Q: The target is a fimbrial-type adhesion domain-containing protein from Burkholderia.

Target sequence: MNIKTTIALAAFALATVSGAAMAQSTGTNSGQINFTGEITTAPCSIDGTNANQTVPLGSISTNALQTAGATSTPKDFQIALTGCSLNTVQSASVTFQGVSDLNSPDLLALTAGPTTAKNVAVGIYDVFNKKELALNSASDGIPIANGSNVLPFQAYYKATGSGVTAGDANASAQFTVSYN

Starting minibinder sequence: SDDEDEKDLTEEEKKEMRERTDKNFEEIKKKFGIDDPEKLRILYRSLRKSVIYEIKKKRKEKQ

Predicted starting complex, target first:
Amino acid sequence: MNIKTTIALAAFALATVSGAAMAQSTGTNSGQINFTGEITTAPCSIDGTNANQTVPLGSISTNALQTAGATSTPKDFQIALTGCSLNTVQSASVTFQGVSDLNSPDLLALTAGPTTAKNVAVGIYDVFNKKELALNSASDGIPIANGSNVLPFQAYYKATGSGVTAGDANASAQFTVSYN
Amino acid sequence: SDDEDEKDLTEEEKKEMRERTDKNFEEIKKKFGIDDPEKLRILYRSLRKSVIYEIKKKRKEKQ
């Protein structure tokens, strides 16, 4: 009498019964949601829409950019600060960070690519302080008050030479707001 | 434009906008000693947009 063989057959039958009860599941769908943001000790907040902006500069003819220093029509954009909690009115400074144009280091370089326009870059204008704002440099102070604050800027294409070529003309920068 | 920003405001909200904008403008002008007429115009416009933005934000939070 082989008790080991009987136990092995019973264990095998139990495993096959469990396998025979195979649960069938319907198909599933899945996706991804990304949550982005920050927590800061700064006296103001920036809502998500204002933290990630797209500023359309338009379709600009090379005829508008024939000589170094020529600019496209400026496009207004702004940085909105919210929930500012200040004891008194203060100032804010904005720095736009990005890759500088090789020939004009104060200007924001276009995103590199095989069809990217040449001899053109993006300039930024500080509307309150009435001057061009160099990339990677802090603006002069812009006054702010409690509550919400709109900091006005303009962006434009600027010819860095006389040989501007047609092509893609996208650029991207990050910004930082400092408080005084 | 600036005029289109205020079209959605009630008359009470327009009064609040003007009063708060004027208050903030005078405080900043005094503290920072701003006397350039072009800068003062830019400042007032920016403060007005800021107050409008806040009024509209508070309206959404109450809904």

A: All the structures and binding effects here are computed estimates, and they would need to be confirmed by experiment.

Q: The binder's S50, in helix 3, rests against target N149 and hydrogen-bonds to the backbone of target V150. Would S50G be expected to raise or lower binding?

A: Raise it, most likely, and by a lot. Glycine only grazes target S148, N149 and V150, but in helix 2 the binder's I28 gains contact with target I144, and F32 with target V89. Removing the side chain probably lets the binder settle closer, which may be worth more than the hydrogen bond. S50G becomes the parent sequence.

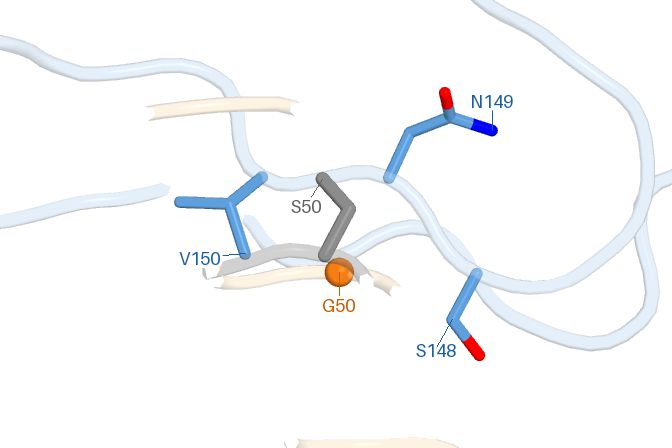
S50G beside target S148, N149 and V150, with the old side chain in gray, the new one in orange and target residues in blue. Throughout, dashed lines are the polar contacts of just the one model drawn; a bond that most other predictions lack is treated as absent in the text.

Q: In helix 3, the binder's E38 forms a salt bridge with target K130, and G50 lightly touches target S148 to V150. If I introduce E38N/G50Y, does predicted binding go down?

A: Yes, it drops sharply, so the parent sequence stays. The design has no reliable bound structure, leaving its contacts unknown. Tyrosine plausibly cannot fit where even serine seems crowded, but the two mutations' effects cannot be separated.

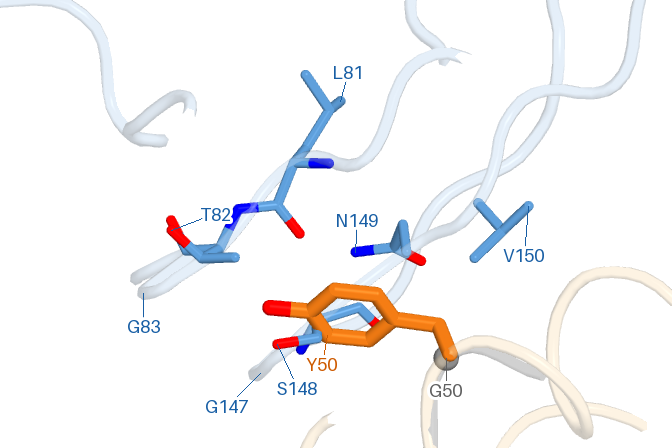
G50Y laid onto the earlier design's pose, near target T82, S148, N149 and V150.

Q: The binder's I42, in helix 3, sits against target V127 and F128. What happens to binding with I42A?

A: Predicted binding decreases greatly. Alanine still reaches F128 but loses V127, and the binder's E54 loses contact with target G147. A lone methyl group is probably too small to cover this hydrophobic patch, and a new hydrogen bond from binder S46 to the target's V150 backbone does not compensate. I42 stays.

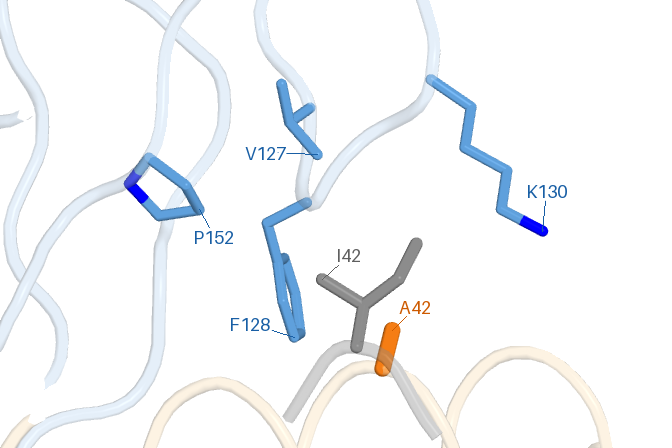
I42A with target V127, F128, K130 and P152.

Q: K62, at the end of the binder's helix 3, has no lasting contact with the target. Should K62Q raise or lower binding?

A: Neither; it would likely leave binding unchanged. Glutamine makes no lasting contact either, so the charge here seems to matter little. The mutation is not kept.

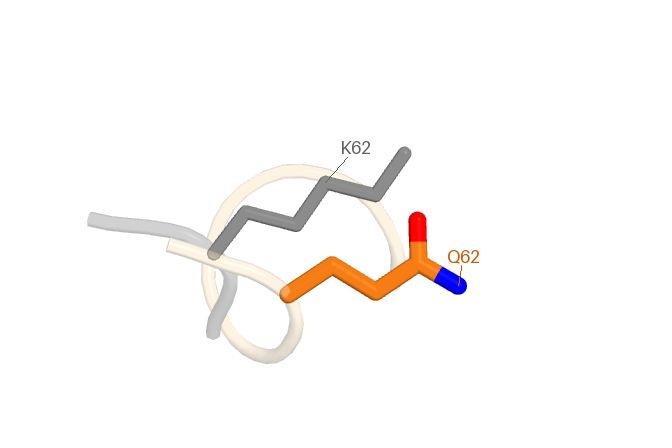
K62Q, with no target residue near enough to be drawn.

Q: The binder's K49, in helix 3, leans on target V150. Does K49Q bring binding down?

A: No, it holds steady in the prediction. Glutamine leans on V150 too, although binder F32 loses its contact with target V89. The contact at 49 probably uses the side chain's carbon stem rather than its charge. The parent sequence keeps K49.

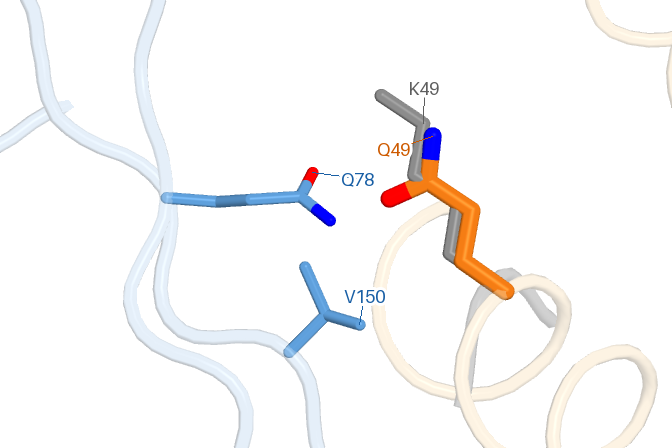
K49Q with target Q78 and V150.

Q: D36, in the binder's loop between helices 2 and 3, makes a salt bridge with target K130. Suppose I introduce D36L. What happens?

A: Binding is predicted to fall steeply, and the mutation is dropped. Leucine finds no stable contact with the target, and the binder's E38 also loses its salt bridge, leaving K130 without either acidic partner. Aspartate just before a helix often caps it, so D36 may both pair with the lysine and organize the start of helix 3.

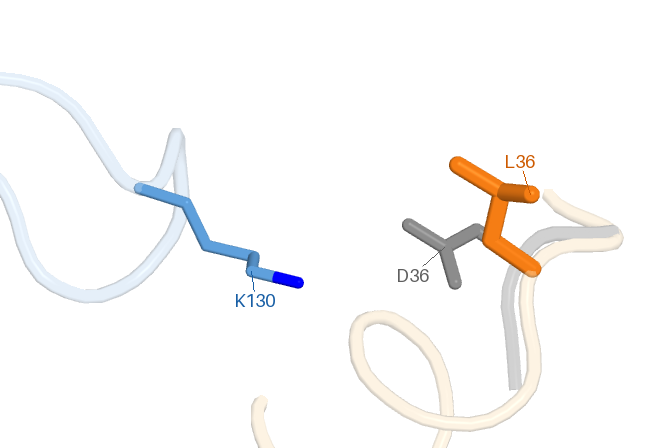
D36L with target K130.

Q: The binder's I28, in helix 2, nestles against target V89, P143 and I144. Which way would I28V be expected to move binding?

A: Down, most likely. Valine retains V89 and P143 but no longer reaches I144, and binder E27 comes away from V89. Isoleucine's extra carbon appears to help span this nonpolar surface, so I28 remains.

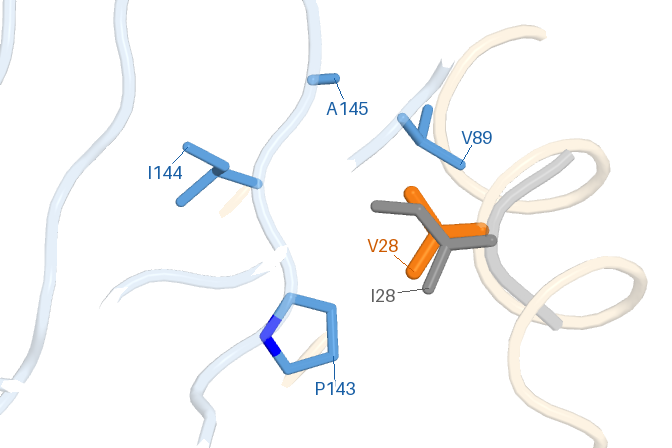
I28V with target V89, P143, I144 and A145.

Q: K57, in the binder's helix 3, just brushes target T82. With K57M, does binding go down?

A: No, it is expected to hold steady. Methionine only brushes T82 as well, so the position probably lies too far toward the rim for a hydrophobic side chain to bury much surface. The parent sequence is unchanged.

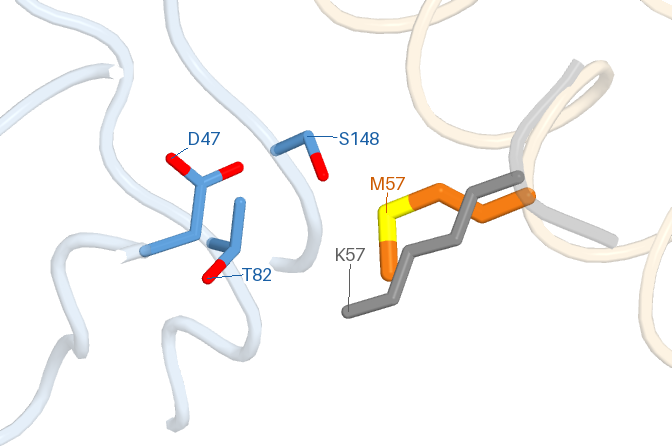
K57M with target D47, T82 and S148.

Q: The binder's E27, in helix 2, lies against target V89. What does E27A do to binding?

A: Predicted binding stays put. Alanine hardly reaches V89, which suggests that the glutamate's contact contributes little, perhaps because binder I28 and K31 already cover that valine. E27A is not carried forward.

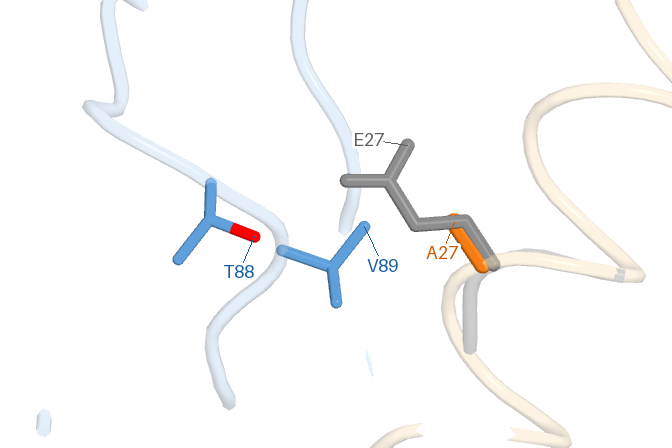
E27A with target T88 and V89.

Q: In helix 3, the binder's I42 contacts target V127 and F128, and L43 contacts target P143. Would I42L/L43I be expected to raise or lower binding?

A: Lower it, most likely, and considerably. L42 still touches V127 and F128, while I43 meets F128 instead of P143, and binder Y53 loses a hydrogen bond to target D47. The swap only moves the side chains' branch points, so shape seems to matter here beyond hydrophobicity. Either mutation could be responsible, and neither is kept.

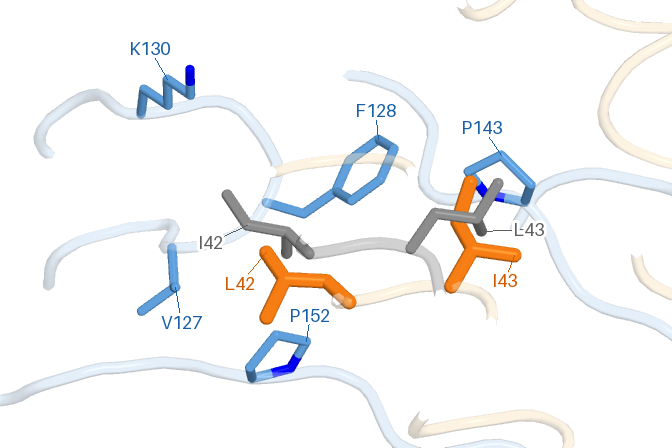
I42L/L43I with target V127, F128, K130, P143 and P152.

Q: The binder's F32, in helix 2, lies across target V89, Q90, S91 and P143. If I introduce F32N, does binding go down?

A: Yes, the prediction is that it drops. Asparagine keeps only a glancing contact with P143. Binder E27 and I28 also come off target V89, and K31 loses its hydrogen bond to that residue's backbone. The broad ring probably seats this whole stretch of helix in a way a small amide cannot. F32 stays.

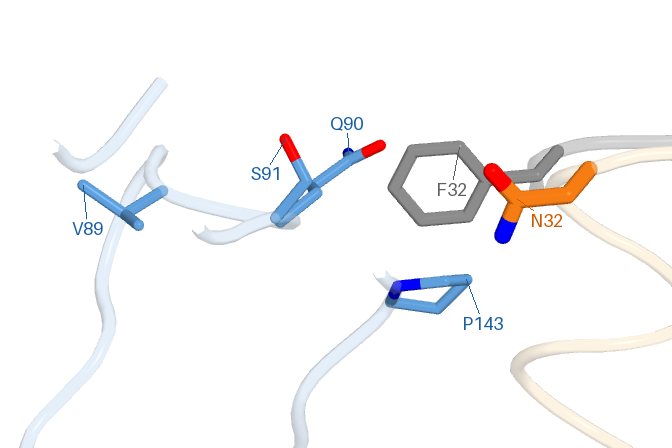
F32N with target V89, Q90, S91 and P143.

Q: The binder's E38 lies along target K130 and pairs with its charge. What happens with E38S?

A: Binding stays about the same in the prediction. Serine replaces the salt bridge with a hydrogen bond to K130. A neutral polar partner seems sufficient, perhaps because binder D36 still supplies a negative charge. The parent sequence retains E38.

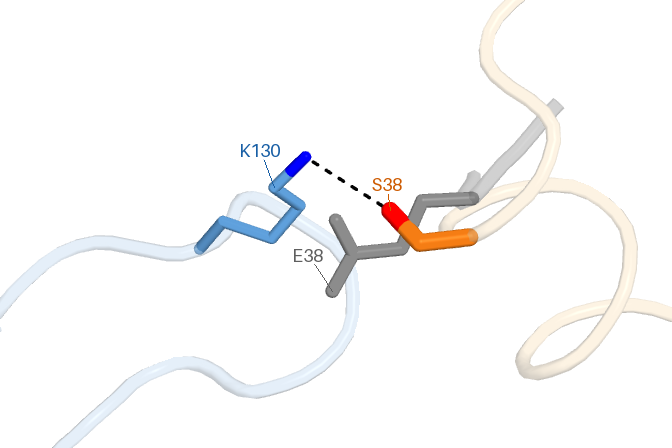
E38S with target K130.

Q: I34, in the binder's loop, skims target F128 and P143, while E38 has its salt bridge to target K130. Should I34Y/E38R raise or lower binding?

A: Lower it, most likely, so both are left out. Tyrosine makes fuller contact with F128 and P143, but arginine scarcely touches K130. Binder I28 also loses target I144, and F32 loses target V89 and S91. The larger ring may nudge helix 2 aside, and arginine may repel the lysine, but this design cannot tell the two effects apart.

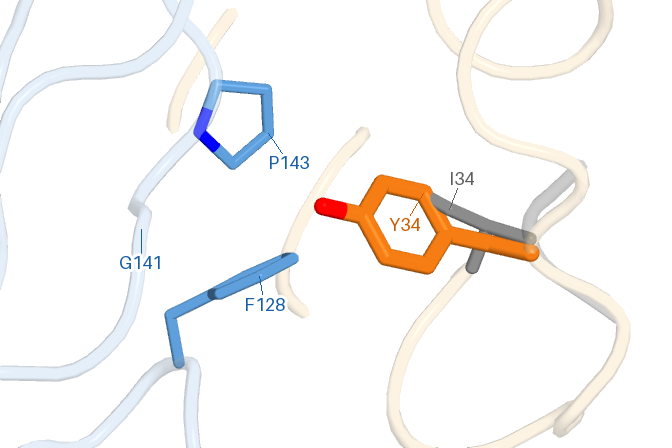
I34Y with target F128, G141 and P143.

Q: Does binding go down if E38Q replaces the binder's glutamate in that same salt bridge with target K130?

A: No, predicted binding holds steady. Glutamine lies along K130 and hydrogen-bonds to it, though binder F32 loses target V89. As with serine, the negative charge at 38 looks dispensable. The mutation is not adopted.

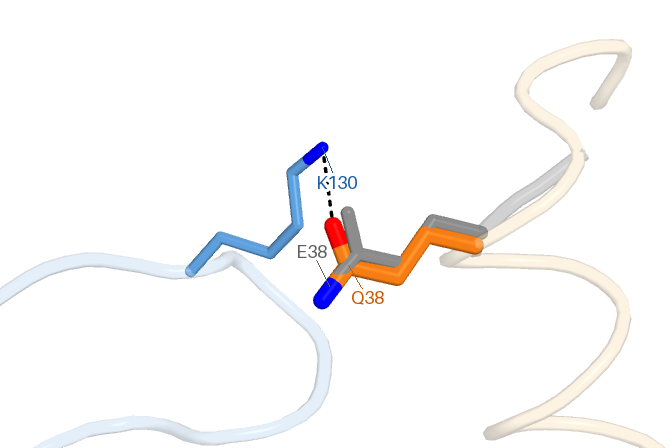
E38Q with target K130.

Q: The binder's I42 rests on target V127 and F128. Suppose I introduce I42V. What happens to binding?

A: Predicted binding increases. Valine keeps both contacts, and binder I34 and L43 now settle against F128, although binder Y53 loses its hydrogen bond to target D47. Valine branches next to the backbone like isoleucine but is one carbon smaller. It may cover the patch, as alanine does not, while letting its neighbors draw closer. I42V joins S50G in the parent sequence.

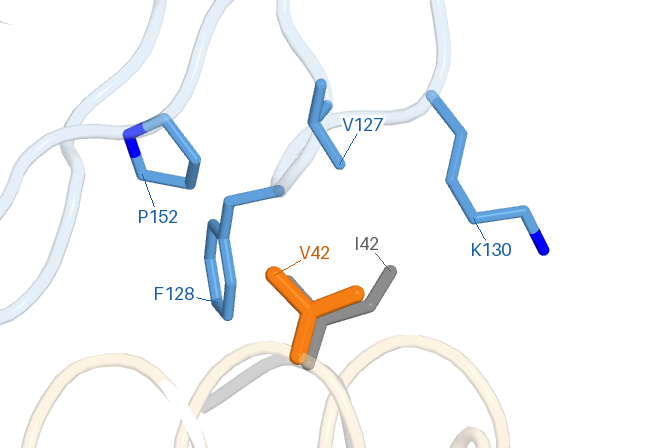
I42V with target V127, F128, K130 and P152.

Q: Further along helix 3, the binder's Y53 contacts target T82 and S148. E54 touches target G147 and S148, hydrogen-bonding to the serine's backbone and side chain. Would Y53M/E54D be expected to raise or lower binding?

A: Raise it, most likely. Methionine keeps S148 and trades T82 for target A80, while aspartate preserves the glutamate's contacts, including both hydrogen bonds. A flexible nonpolar chain may fit better against A80, and a shorter acid may give up less freedom on binding. Neither can be credited alone, and both enter the parent sequence.

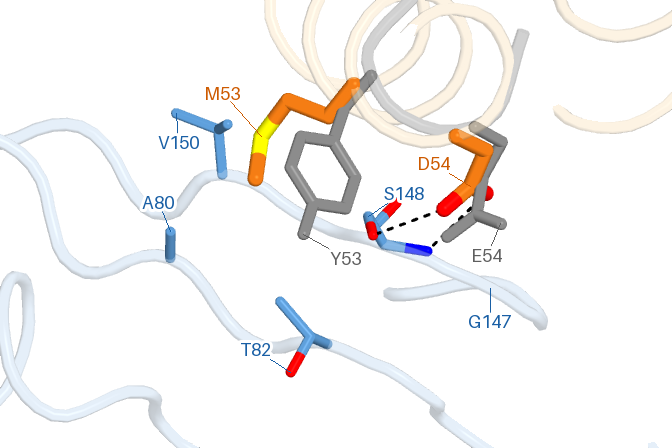
Y53M/E54D with target A80, T82, G147, S148 and V150.

Q: The binder's K49 still leans on target V150. If I introduce K49L, does binding go down?

A: No, it is predicted to hold steady. Leucine touches V150 just as lysine and glutamine do. Any of these carbon chains apparently serves, with no benefit from extra hydrophobicity, so K49 remains.

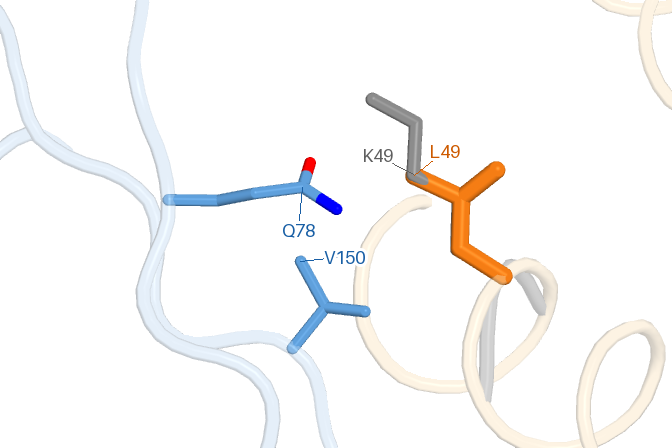
K49L with target Q78 and V150.

Q: S46, in the binder's helix 3, makes only slight contact with target V150 and P152. What happens with S46M?

A: Predicted binding stays put. Methionine reaches target F128 and P152, but binder I28 loses target I144, and F32 loses target P143. The local gain may be offset by a looser fit of helix 2. S46M is not kept.

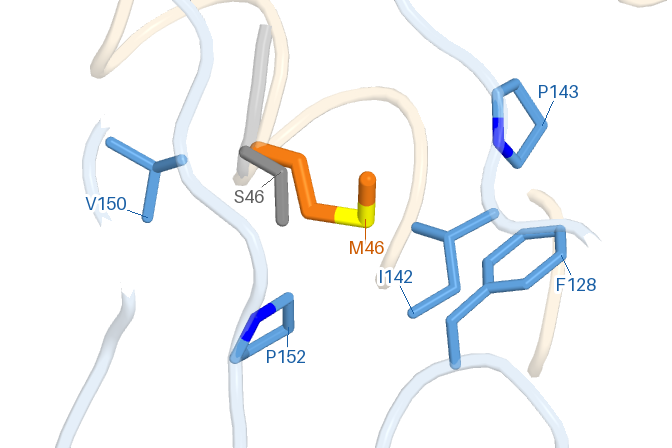
S46M with target F128, I142, P143, V150 and P152.

Q: Which design comes out best overall?

A: The one carrying I42V/S50G/Y53M/E54D. It is predicted to bind far better than the starting minibinder, with a confidently modelled interface.

Its sequence: SDDEDEKDLTEEEKKEMRERTDKNFEEIKKKFGIDDPEKLRVLYRSLRKGVIMDIKKKRKEKQ

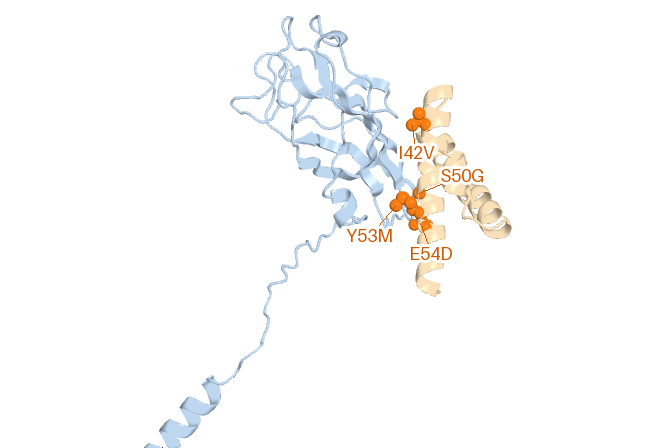
The whole final complex, with the target in pale blue, the binder in pale orange and the side chains that differ from the start as orange spheres.

Q: What does this target want from a binder?

A: The predictions favor a close fit with carefully sized side chains. On helix 2, they favor isoleucine at 28 and phenylalanine at 32, covering the target's V89 to S91, P143 and I144, with binder K31 hydrogen-bonding to the V89 backbone. In the loop, they favor aspartate at 36 facing target K130, whereas glutamate, glutamine and serine all serve at 38.

On helix 3, they favor a compact, branched valine at 42 against target V127 and F128, with leucine retained at 43. They prefer glycine at 50, opposite the target's N149 and V150. Methionine at 53 and aspartate at 54 are favored as a pair, providing nonpolar contact with target A80 and hydrogen bonds to target S148. Binder positions 27, 46, 49, 57 and 62 tolerate the substitutions tried, without a predicted gain.

The predictions argue against shrinking 28, putting a small polar residue at 32, replacing the acid at 36 with a hydrophobe, cutting 42 back to alanine, or swapping the isoleucine and leucine at 42 and 43. Bulk at 34 or 50 and a positive charge at 38 also look risky, though each appears only alongside another mutation.